The target is a DUF2591 domain-containing protein from Pseudomonas, or possibly one domain of it. Its binding site consists mostly of loops, with some strand and helix. The binder is an antibody Fv.

Target sequence: MTDLIEVKTADLAGEALNWAVAVVAHGKVYVYPDGGLCPPEGTVSMNDDDGTLWVNSGGFHPKDQWAPSTNWAQGGPLFDEHWPTFSFAEGLVRAEVIVASGQMFSAIGPDYLVAACRAIVAARHGEPINVPKELTP

Starting design: VH: EVQLVQSGGDLVQPGGSLRLSCAVSGFTRSSPSMTWVRQAPGRGLEWVSLIDLLGETYYADSVKGRFTISRDNSKNTLYLQMNSLRVEDTAVYYCARNVYNPRTEEKESYWGQGTLVTVSS VL: DIQMTQSPSALSASVGDRVTITCQASQDIISFRNWYQQKPGKAPKLLIYDISKLQTGVPSRFSGGGSGTDFTFTISSLQPEDIATYYCHQNGYLPWTFGQGTKVELK

Predicted structure:
Amino acid sequence: MTDLIEVKTADLAGEALNWAVAVVAHGKVYVYPDGGLCPPEGTVSMNDDDGTLWVNSGGFHPKDQWAPSTNWAQGGPLFDEHWPTFSFAEGLVRAEVIVASGQMFSAIGPDYLVAACRAIVAARHGEPINVPKELTP
Amino acid sequence: EVQLVQSGGDLVQPGGSLRLSCAVSGFTRSSPSMTWVRQAPGRGLEWVSLIDLLGETYYADSVKGRFTISRDNSKNTLYLQMNSLRVEDTAVYYCARNVYNPRTEEKESYWGQGTLVTVSS
Amino acid sequence: DIQMTQSPSALSASVGDRVTITCQASQDIISFRNWYQQKPGKAPKLLIYDISKLQTGVPSRFSGGGSGTDFTFTISSLQPEDIATYYCHQNGYLPWTFGQGTKVELK
């Protein structure tokens, strides 16, 4: 049994935040190689040996590490899907996502990607989110 | 040194139950993915069950509903609970673990010594 | 389910001979193809993984190859310690499946 712990979206950072974004984007994170299924291309898997996150390549071994909170090529498309708005407060970036009900979800971070990823997770998954303990500091 | 040490094999009657154990040492990860593979006497290898890193479980159709894979991470031990045993479940049962490093593309495979389960009336 | 059809089921060869075993999958499984060696009373031992990669400590006389649905296992020069049953295996799709085995014996 892998230990999952509850984390508030405001506290998500690094690999825990990247995990949470994958859950929002794909519904789950797979296990590779021994996760029981050949993971669908473009989804995310956790490596069974060291817990690192990778973009699945269908019938091939994964080659690209998953890091939307730091990699603009992976995180940037989320802006087109979720339409975060940004402002600055106290030297930090604030991101806001408004869902169909009109409810607003906001988060802060040191940059656009972290703030946006946190706000998107809060808006689309909610509080709290379960993440593997080993991905937390 | 990685070791997978198995126990729990026995002779049981059809309809009976048995729990196999696989004690694991030498890995740093406390909740690794693990699998059970069986081999009937004089026959080939058959996959039985898998529990993955995240705790999802999978079963061959021939054992679904009768067998349960589990692990106790505090004891580093994998279990296979076998209920409603049938003569065709007679086999040597192996526990195994595969490890893959995506940076080096290297794989390792570790197997227990095997334990015999005999189901006969 | 993916069927793994292995041939031949048995073979006899002399020390020093080249031995080739073939395996056909019922559908394309791309890279998740492995070969195991099993000696009587022992657990299977992984020799070749992911089509052609040698497991650590496996002698270079063992090799693998193939593409699509067909893949092969070769011993370039048979040694007495290579007498065993060999299984092809796929671990890309559940249920994970093995070939029926090829028993390799000395002439």

All structures and binding effects here are predicted; none is measured. Numbering runs sequentially along each chain, without an antibody scheme. H: and L: mark the binder's heavy and light chains, and unprefixed residues belong to the target. Each round starts from the best design so far.

H:Leu53 in CDR-H2 packs against Val31, Met46 and Asp48, while L:Asn91 in CDR-L3 grazes Asp34. If H:L53I + L:N91H were made, would predicted binding suffer?

No, it would improve, and both substitutions carry forward. H:Ile53 keeps that packing and adds a backbone hydrogen bond with Thr2. L:His91 only brushes Pro33 and Asp34, but H:Ser33 and H:Asn98 gain hydrogen bonds to Asp34, which may explain the gain.

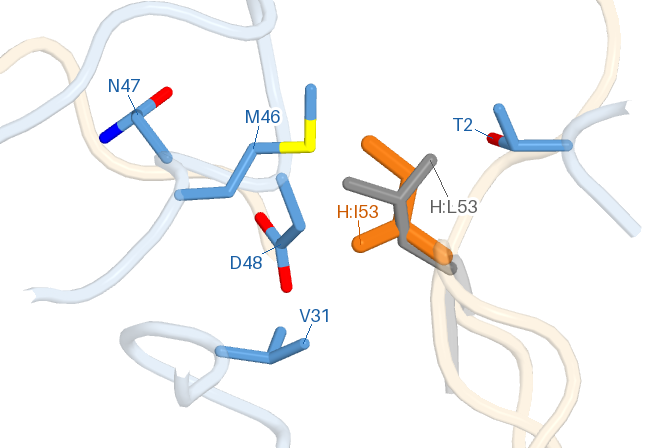
H:L53I beside Thr2, Val31, Met46 and Asp48, with the old side chain gray, the new one orange and the target blue. Only one of the repeated predictions is pictured each time, with dashes for its possible hydrogen bonds; the text follows the consensus of the predictions, so the two can differ.

H:Asp52 rests on Val31, H:Ile53 on Val31, Met46 and Asp48, and L:Leu94 on Gly36. Would H:D52N + H:I53L + L:L94G be a stronger or a weaker candidate?

Stronger, the prediction suggests, and this becomes the best design so far. H:Asn52 hydrogen-bonds to the Gly35 backbone, H:Leu53 keeps the same contacts, and L:Gly94 makes little contact. H:Glu56 gains a salt bridge with Lys28. A neutral amide that can donate hydrogen bonds probably suits the loop around Asp34 better than another acid.

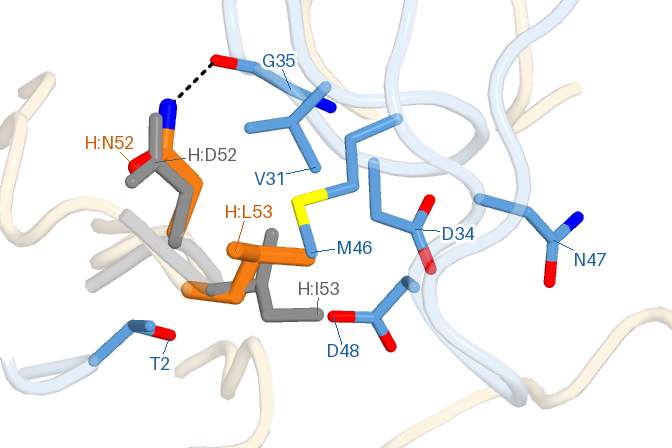
H:I53L and H:D52N near Val31, Asp34, Gly35 and Met46.

H:Leu54 touches Trp19 and Val31, H:Val99 in CDR-H3 touches Asp49, and L:Ser31 in CDR-L1 touches Phe60 and His61. Does H:L54M + H:V99Y + L:S31L make a weaker binder?

Yes, far weaker by prediction, so it is dropped. H:Met54 keeps the same partners, H:Tyr99 hydrogen-bonds to Asp34 and Asp49, and L:Leu31 packs on Phe60 and His61. However, H:Asn52 lets go of Gly35, perhaps because the bulkier residues disturb the fit.

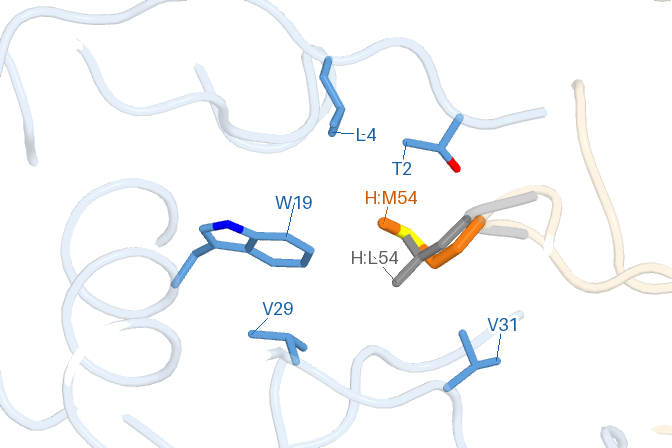
H:L54M with Trp19, Val29 and Val31.

H:Asn52 holds Val31 and Gly35, H:Asn98 skims Asp34 and Asp48, and L:Tyr93 lies against Cys38. Is H:N52R + H:N98G + L:Y93V expected to keep, gain or lose binding?

It is likely to lose a great deal. H:Arg52 still bonds to Gly35 but no longer packs there or on Val31. H:Gly98 only grazes Asp48, and L:Val93 leaves Cys38. The hydrogen bond seems insufficient without the surrounding packing.

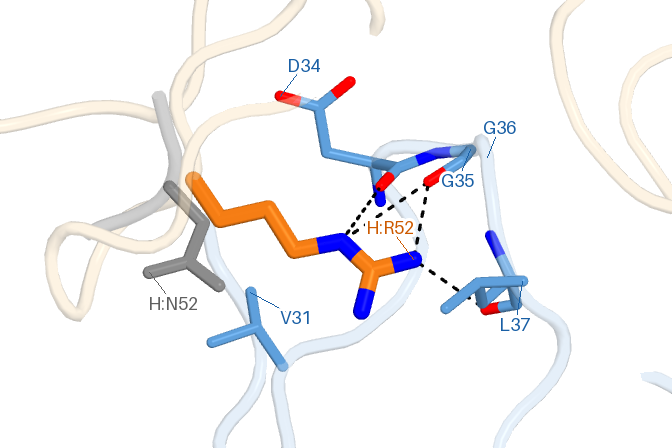
H:N52R near Val31, Asp34 and Gly35.

H:Tyr58 covers Gly36 and Leu37, H:Tyr100 contacts Pro33, Asn47 and His61, and L:Phe32 meets Tyr32 and His61. H:Y58R + H:Y100K + L:F32Y: good idea or bad for binding?

Neither, really. Predicted binding holds steady, and the substitutions are not kept. The pose shifts: H:Arg58 forms a salt bridge with Asp34, H:Lys100 moves to Asp49 and Asp50, and L:Tyr32 hydrogen-bonds to Asn47. H:Asn52 trades Gly35 for Asp34. Positive charge near these acids may offset the lost packing.

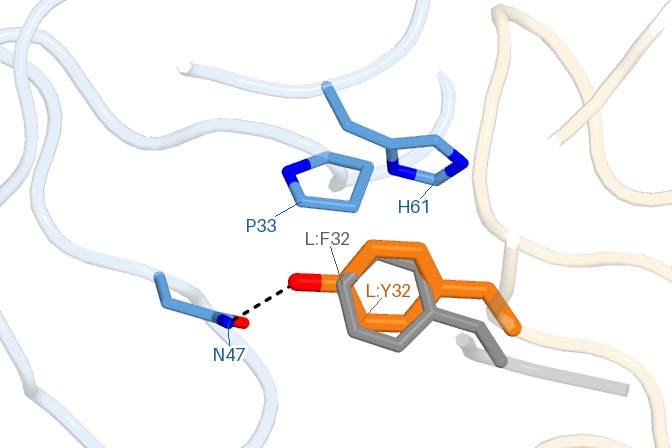
L:F32Y with Pro33, Asn47 and His61, the old binder overlaid on the new pose.

H:Ser33 in CDR-H1 touches Asp48, H:Tyr100 sits against Pro33 and His61, and H:Pro102 against Asn47 and Trp54. If H:S33N + H:Y100W + H:P102L were made, would binding suffer?

Yes, the predicted loss is large. Yet H:Asn33 hydrogen-bonds to Pro33 and Asp48, H:Trp100 to His61, and H:Leu102 additionally reaches Tyr32 and Pro62. H:Arg97 loses its bond to the Asp48 backbone. Crowding is possible, but the contacts do not explain so large a drop.

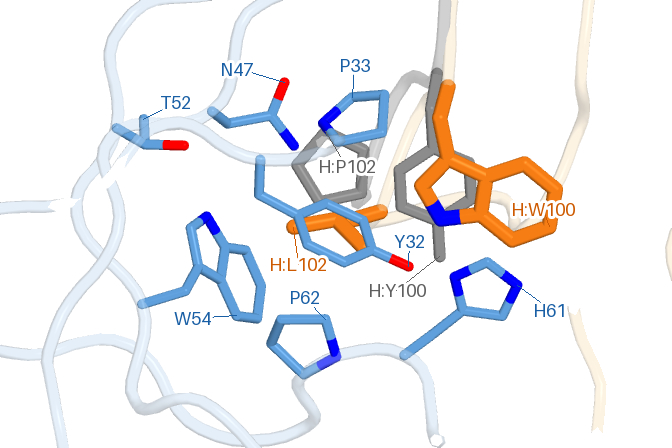
H:Y100W and H:P102L among Tyr32, Pro33, Asn47, Trp54 and His61.

H:Leu54 packs against Trp19 and Val31. L:Gly92 lightly touches Tyr32 and Pro33, and L:Pro95 brushes Gly36. Would H:L54I + L:G92S + L:P95S be stronger or weaker?

Much weaker, as modelled. The pose moves, H:Ile54 exchanges Trp19 for Met46 and Pro132, and H:Asn52 loses Gly35. Neither serine makes a firm contact. Leucine's shape may matter here, though replacing glycine and proline could also reshape CDR-L3.

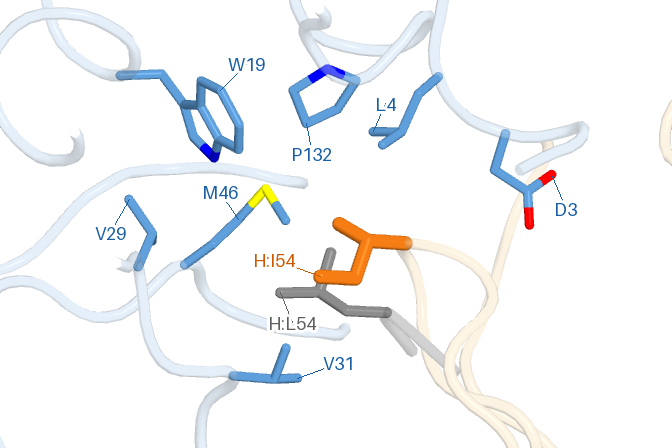
H:L54I with Trp19, Val31, Met46 and Pro132.

H:Ser33 contacts Asp48, H:Tyr58 contacts Gly36 and Leu37, and L:Tyr93 contacts Cys38. Does H:S33T + H:Y58H + L:Y93E weaken binding?

Yes, the prediction is weaker. All keep their partners, and H:Thr33 adds hydrogen bonds to Asp48, while L:His91 slips off Pro33. These changes give no clear cause, although a glutamate may be unwelcome against an acidic site.

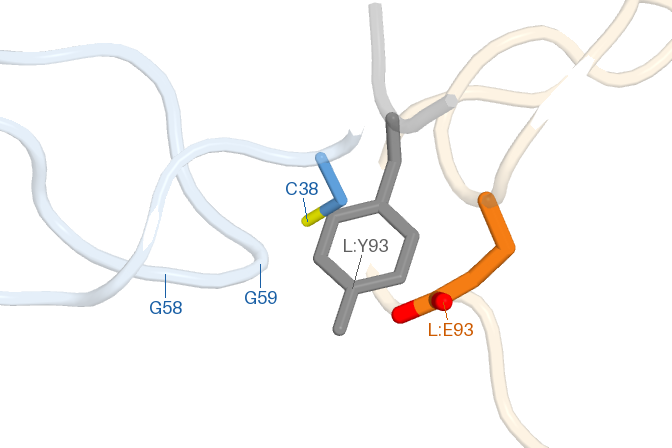
L:Y93E near Cys38 and Gly59.

H:Leu53 bonds through its backbone to Thr2 and packs on Val31, Met46 and Asp48. L:Ile29 grazes Gly59, and L:Ser31 engages Phe60 and His61. Should H:L53F + L:I29T + L:S31G keep, gain or lose binding?

It is expected to lose binding. H:Phe53 retains the packing but not the Thr2 bonds, L:Thr29 has no steady contact, and L:Gly31 gives up Phe60 and His61. The larger ring, the thinner CDR-L1 contact, or both could be responsible.

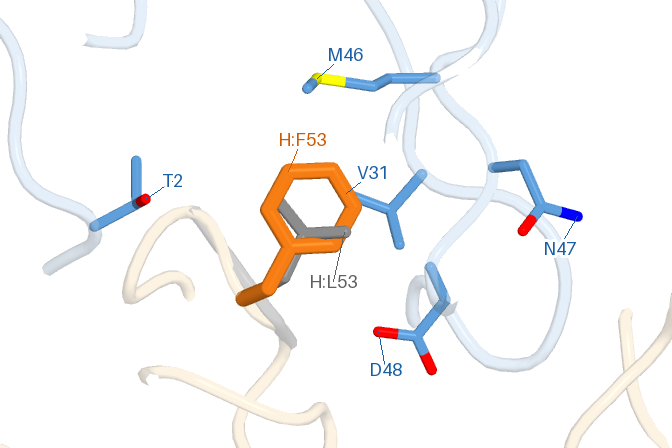
H:L53F beside Thr2, Val31, Met46 and Asp48.

H:Asn52 bonds to Gly35, H:Lys107 has no steady target contact, and L:Tyr93 rests on Cys38. H:N52D + H:K107L + L:Y93E: good idea or bad?

Bad; predicted affinity drops sharply. H:Asp52 keeps only Val31, and neither H:Leu107 nor L:Glu93 holds the target. The contacts of H:Leu54 with Trp19 and H:Glu56 with Lys28 also go. Every substitution makes the binder more negative, which probably suits this surface poorly.

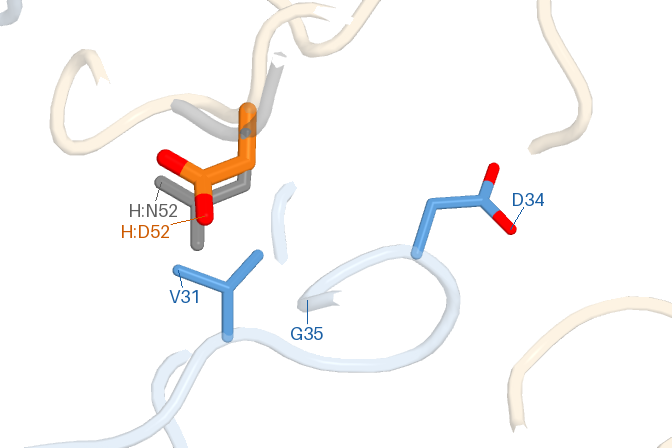
H:N52D near Val31, Asp34 and Gly35.

H:Ser31 hydrogen-bonds to the backbone of Met1 and Thr2, L:Ile30 packs on Phe60, and L:His91 engages Pro33 and Asp34. If H:S31R + L:I30L + L:H91N were made, would binding suffer?

No, it is predicted to hold steady, and the best design so far stands. H:Arg31 forms salt bridges with Asp3 and Glu134, but H:Arg29 loses its own with Glu134, so the effects may cancel. L:Leu30 adds Gly59, and L:Asn91 preserves the Asp34 bond.

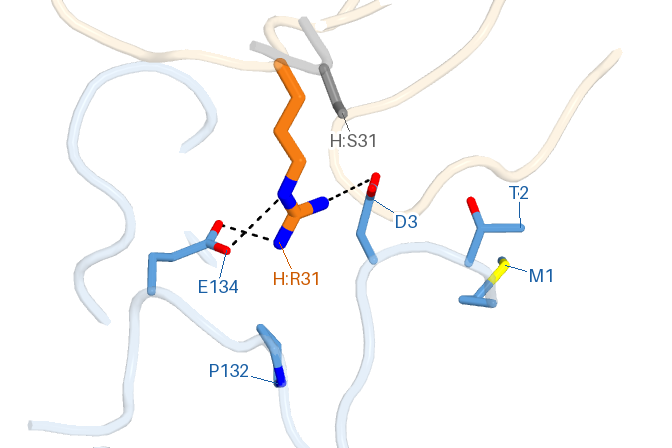
H:S31R with Met1, Thr2, Asp3 and Glu134.

H:Pro32 has no lasting target contact, H:Arg97 bonds to the Asp48 backbone, and L:Tyr93 packs on Cys38. Would H:P32F + H:R97Q + L:Y93P be a stronger or a weaker candidate?

Far weaker, the prediction says. H:Phe32 and L:Pro93 merely skim the target, H:Gln97 loses contact, and H:Asn52 releases Gly35. Removing a positive charge beside Asp48 plausibly hurts, and moving prolines may also distort the loops.

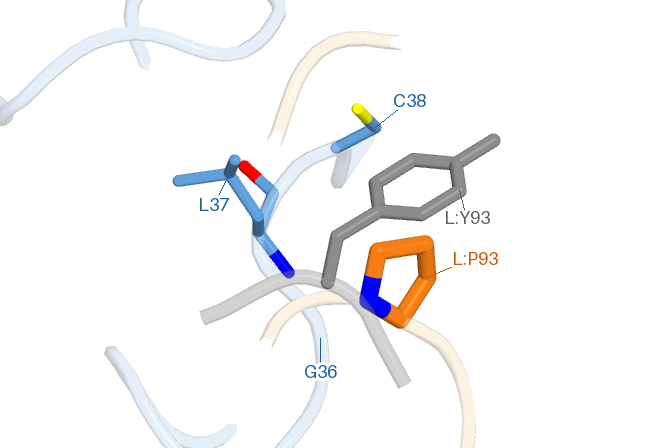
L:Y93P near Gly36, Leu37 and Cys38, the old binder overlaid on the new pose.

H:Leu53 sits on Val31, Met46 and Asp48, H:Pro102 on Asn47 and Trp54, and L:Gly94 skims Gly36 to Cys38. Does H:L53I + H:P102N + L:G94S make a weaker binder?

No, predicted binding is about unchanged, and the variant is set aside. H:Ile53 packs as leucine does, H:Asn102 hydrogen-bonds to Asn47 and Trp54, and L:Ser94 barely reaches Gly36. The new bonds may balance the one L:Trp96 loses to Asp34.

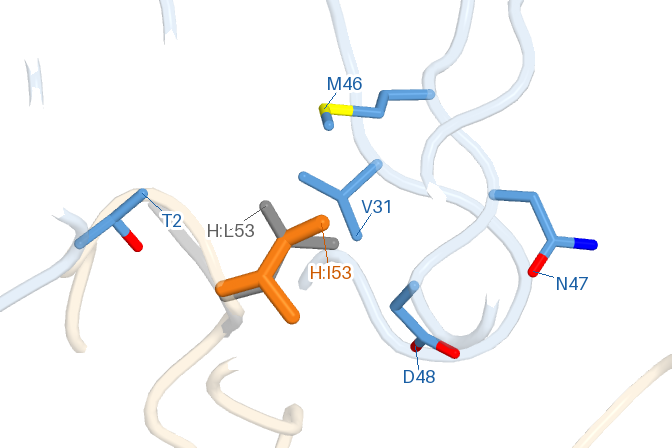
H:L53I with Thr2, Val31, Met46 and Asp48.

L:His91 and L:Trp96 both hydrogen-bond to Asp34 and pack on Pro33 and Asp34, respectively, while L:Pro95 grazes Gly36. Is L:H91K + L:P95N + L:W96N expected to keep, gain or lose binding?

It is likely to lose heavily. L:Lys91 forms a salt bridge with Asp34, but neither asparagine holds the target, and H:Asn52 loses its Gly35 bond. A charge pair apparently cannot replace the rings that support this loop.

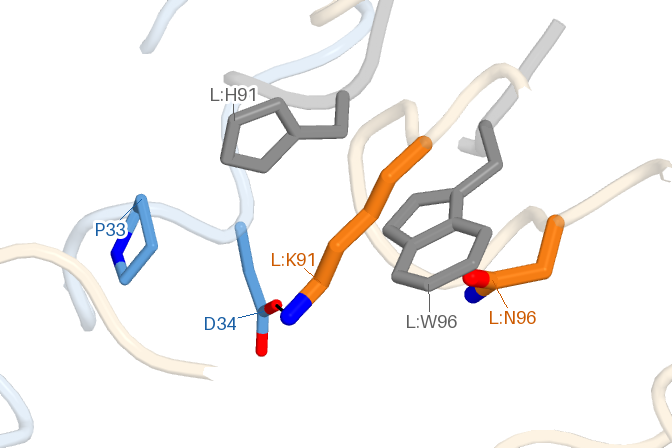
L:H91K and L:W96N beside Pro33 and Asp34.

H:Ser31 contacts Met1 and Thr2, H:Pro102 contacts Asn47 and Trp54, and L:Ile30 contacts Phe60. H:S31G + H:P102V + L:I30P: good idea or bad?

Good; predicted affinity rises, and all three carry forward. H:Gly31 bonds backbone to backbone with Met1, H:Val102 keeps Asn47 and Trp54, and both L:Pro30 and L:Phe32 now reach Gly59. Compact residues may let the loops settle closer, though no single substitution can take the credit.

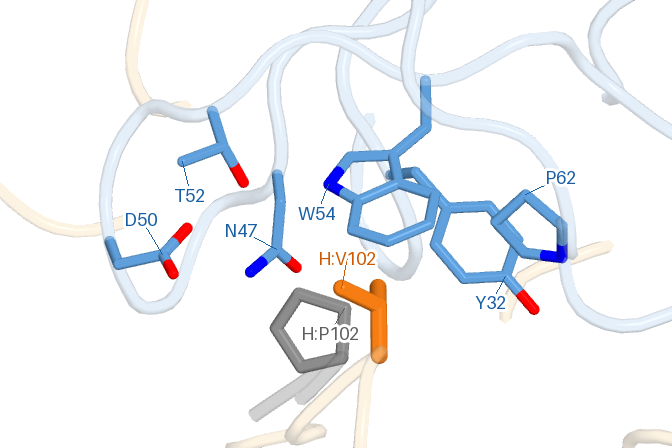
H:P102V near Tyr32, Asn47 and Trp54.

H:Arg29 engages Asp48, Asp50 and Glu134, H:Ser30 brushes Met1, and H:Val99 packs on Asp49. If H:R29K + H:S30R + H:V99S were made, would binding suffer?

Yes, greatly, according to the prediction. H:Lys29 contacts only Asp49, H:Arg30 still just brushes Met1, and H:Ser99 packs little. H:Asn52 again loses Gly35. Arginine's broad tip probably spans these acidic residues in a way lysine cannot.

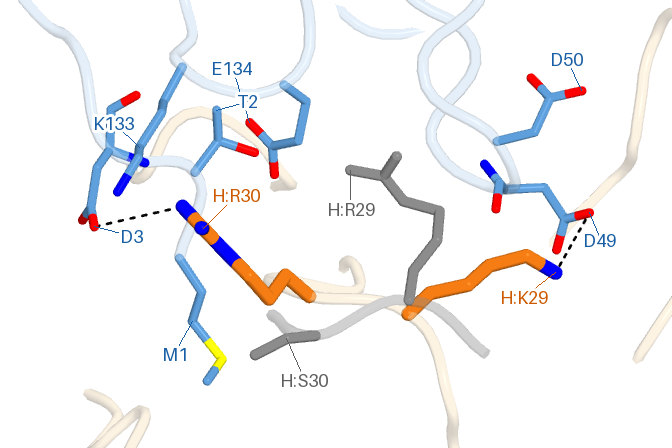
H:R29K and H:S30R near Met1, Asp49, Asp50 and Glu134.

The best design overall comes from round 15 and is predicted to bind far better than the start, with a confidently modelled interface. It carries H:S31G + H:D52N + H:P102V + L:I30P + L:N91H + L:L94G.

Final design: VH: EVQLVQSGGDLVQPGGSLRLSCAVSGFTRSGPSMTWVRQAPGRGLEWVSLINLLGETYYADSVKGRFTISRDNSKNTLYLQMNSLRVEDTAVYYCARNVYNVRTEEKESYWGQGTLVTVSS VL: DIQMTQSPSALSASVGDRVTITCQASQDIPSFRNWYQQKPGKAPKLLIYDISKLQTGVPSRFSGGGSGTDFTFTISSLQPEDIATYYCHQHGYGPWTFGQGTKVELK

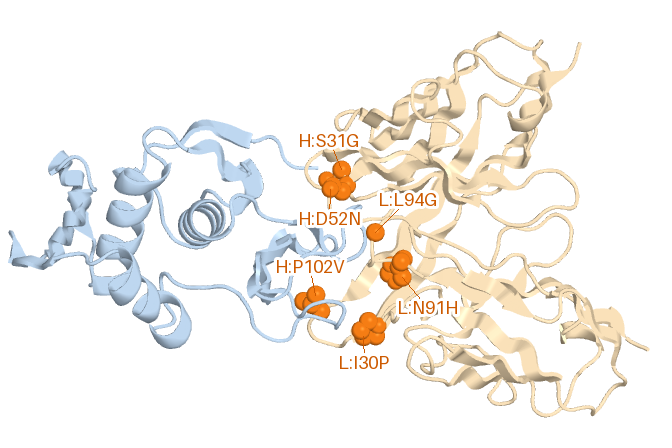
The final complex, with the target pale blue, the binder pale orange and side chains that differ from the start as orange spheres.

Because substitutions come in groups, the lessons for single positions remain inferences. Around Pro33 to Cys38, the predictions favor a neutral hydrogen-bond donor at H:Asn52, histidine or asparagine at L:91, and aromatic rings at L:Trp96 and L:Tyr93. The hydrophobic patch of Trp19, Val31 and Met46 suits leucine or isoleucine at H:53 and leucine at H:54.

Near Asp48 to Asp50 and Glu134, the predictions favor keeping H:Arg29 and H:Arg97, with H:Val99 against Asp49. H:Tyr100 and L:Phe32 cover Tyr32 and His61, while compact H:Val102 and L:Pro30 fit against Trp54 and Phe60. They disfavor added acids, extra bulk at H:53 or H:99, and changes that pull H:Asn52 off Gly35 without compensation. Extra contacts alone do not reliably improve predicted binding.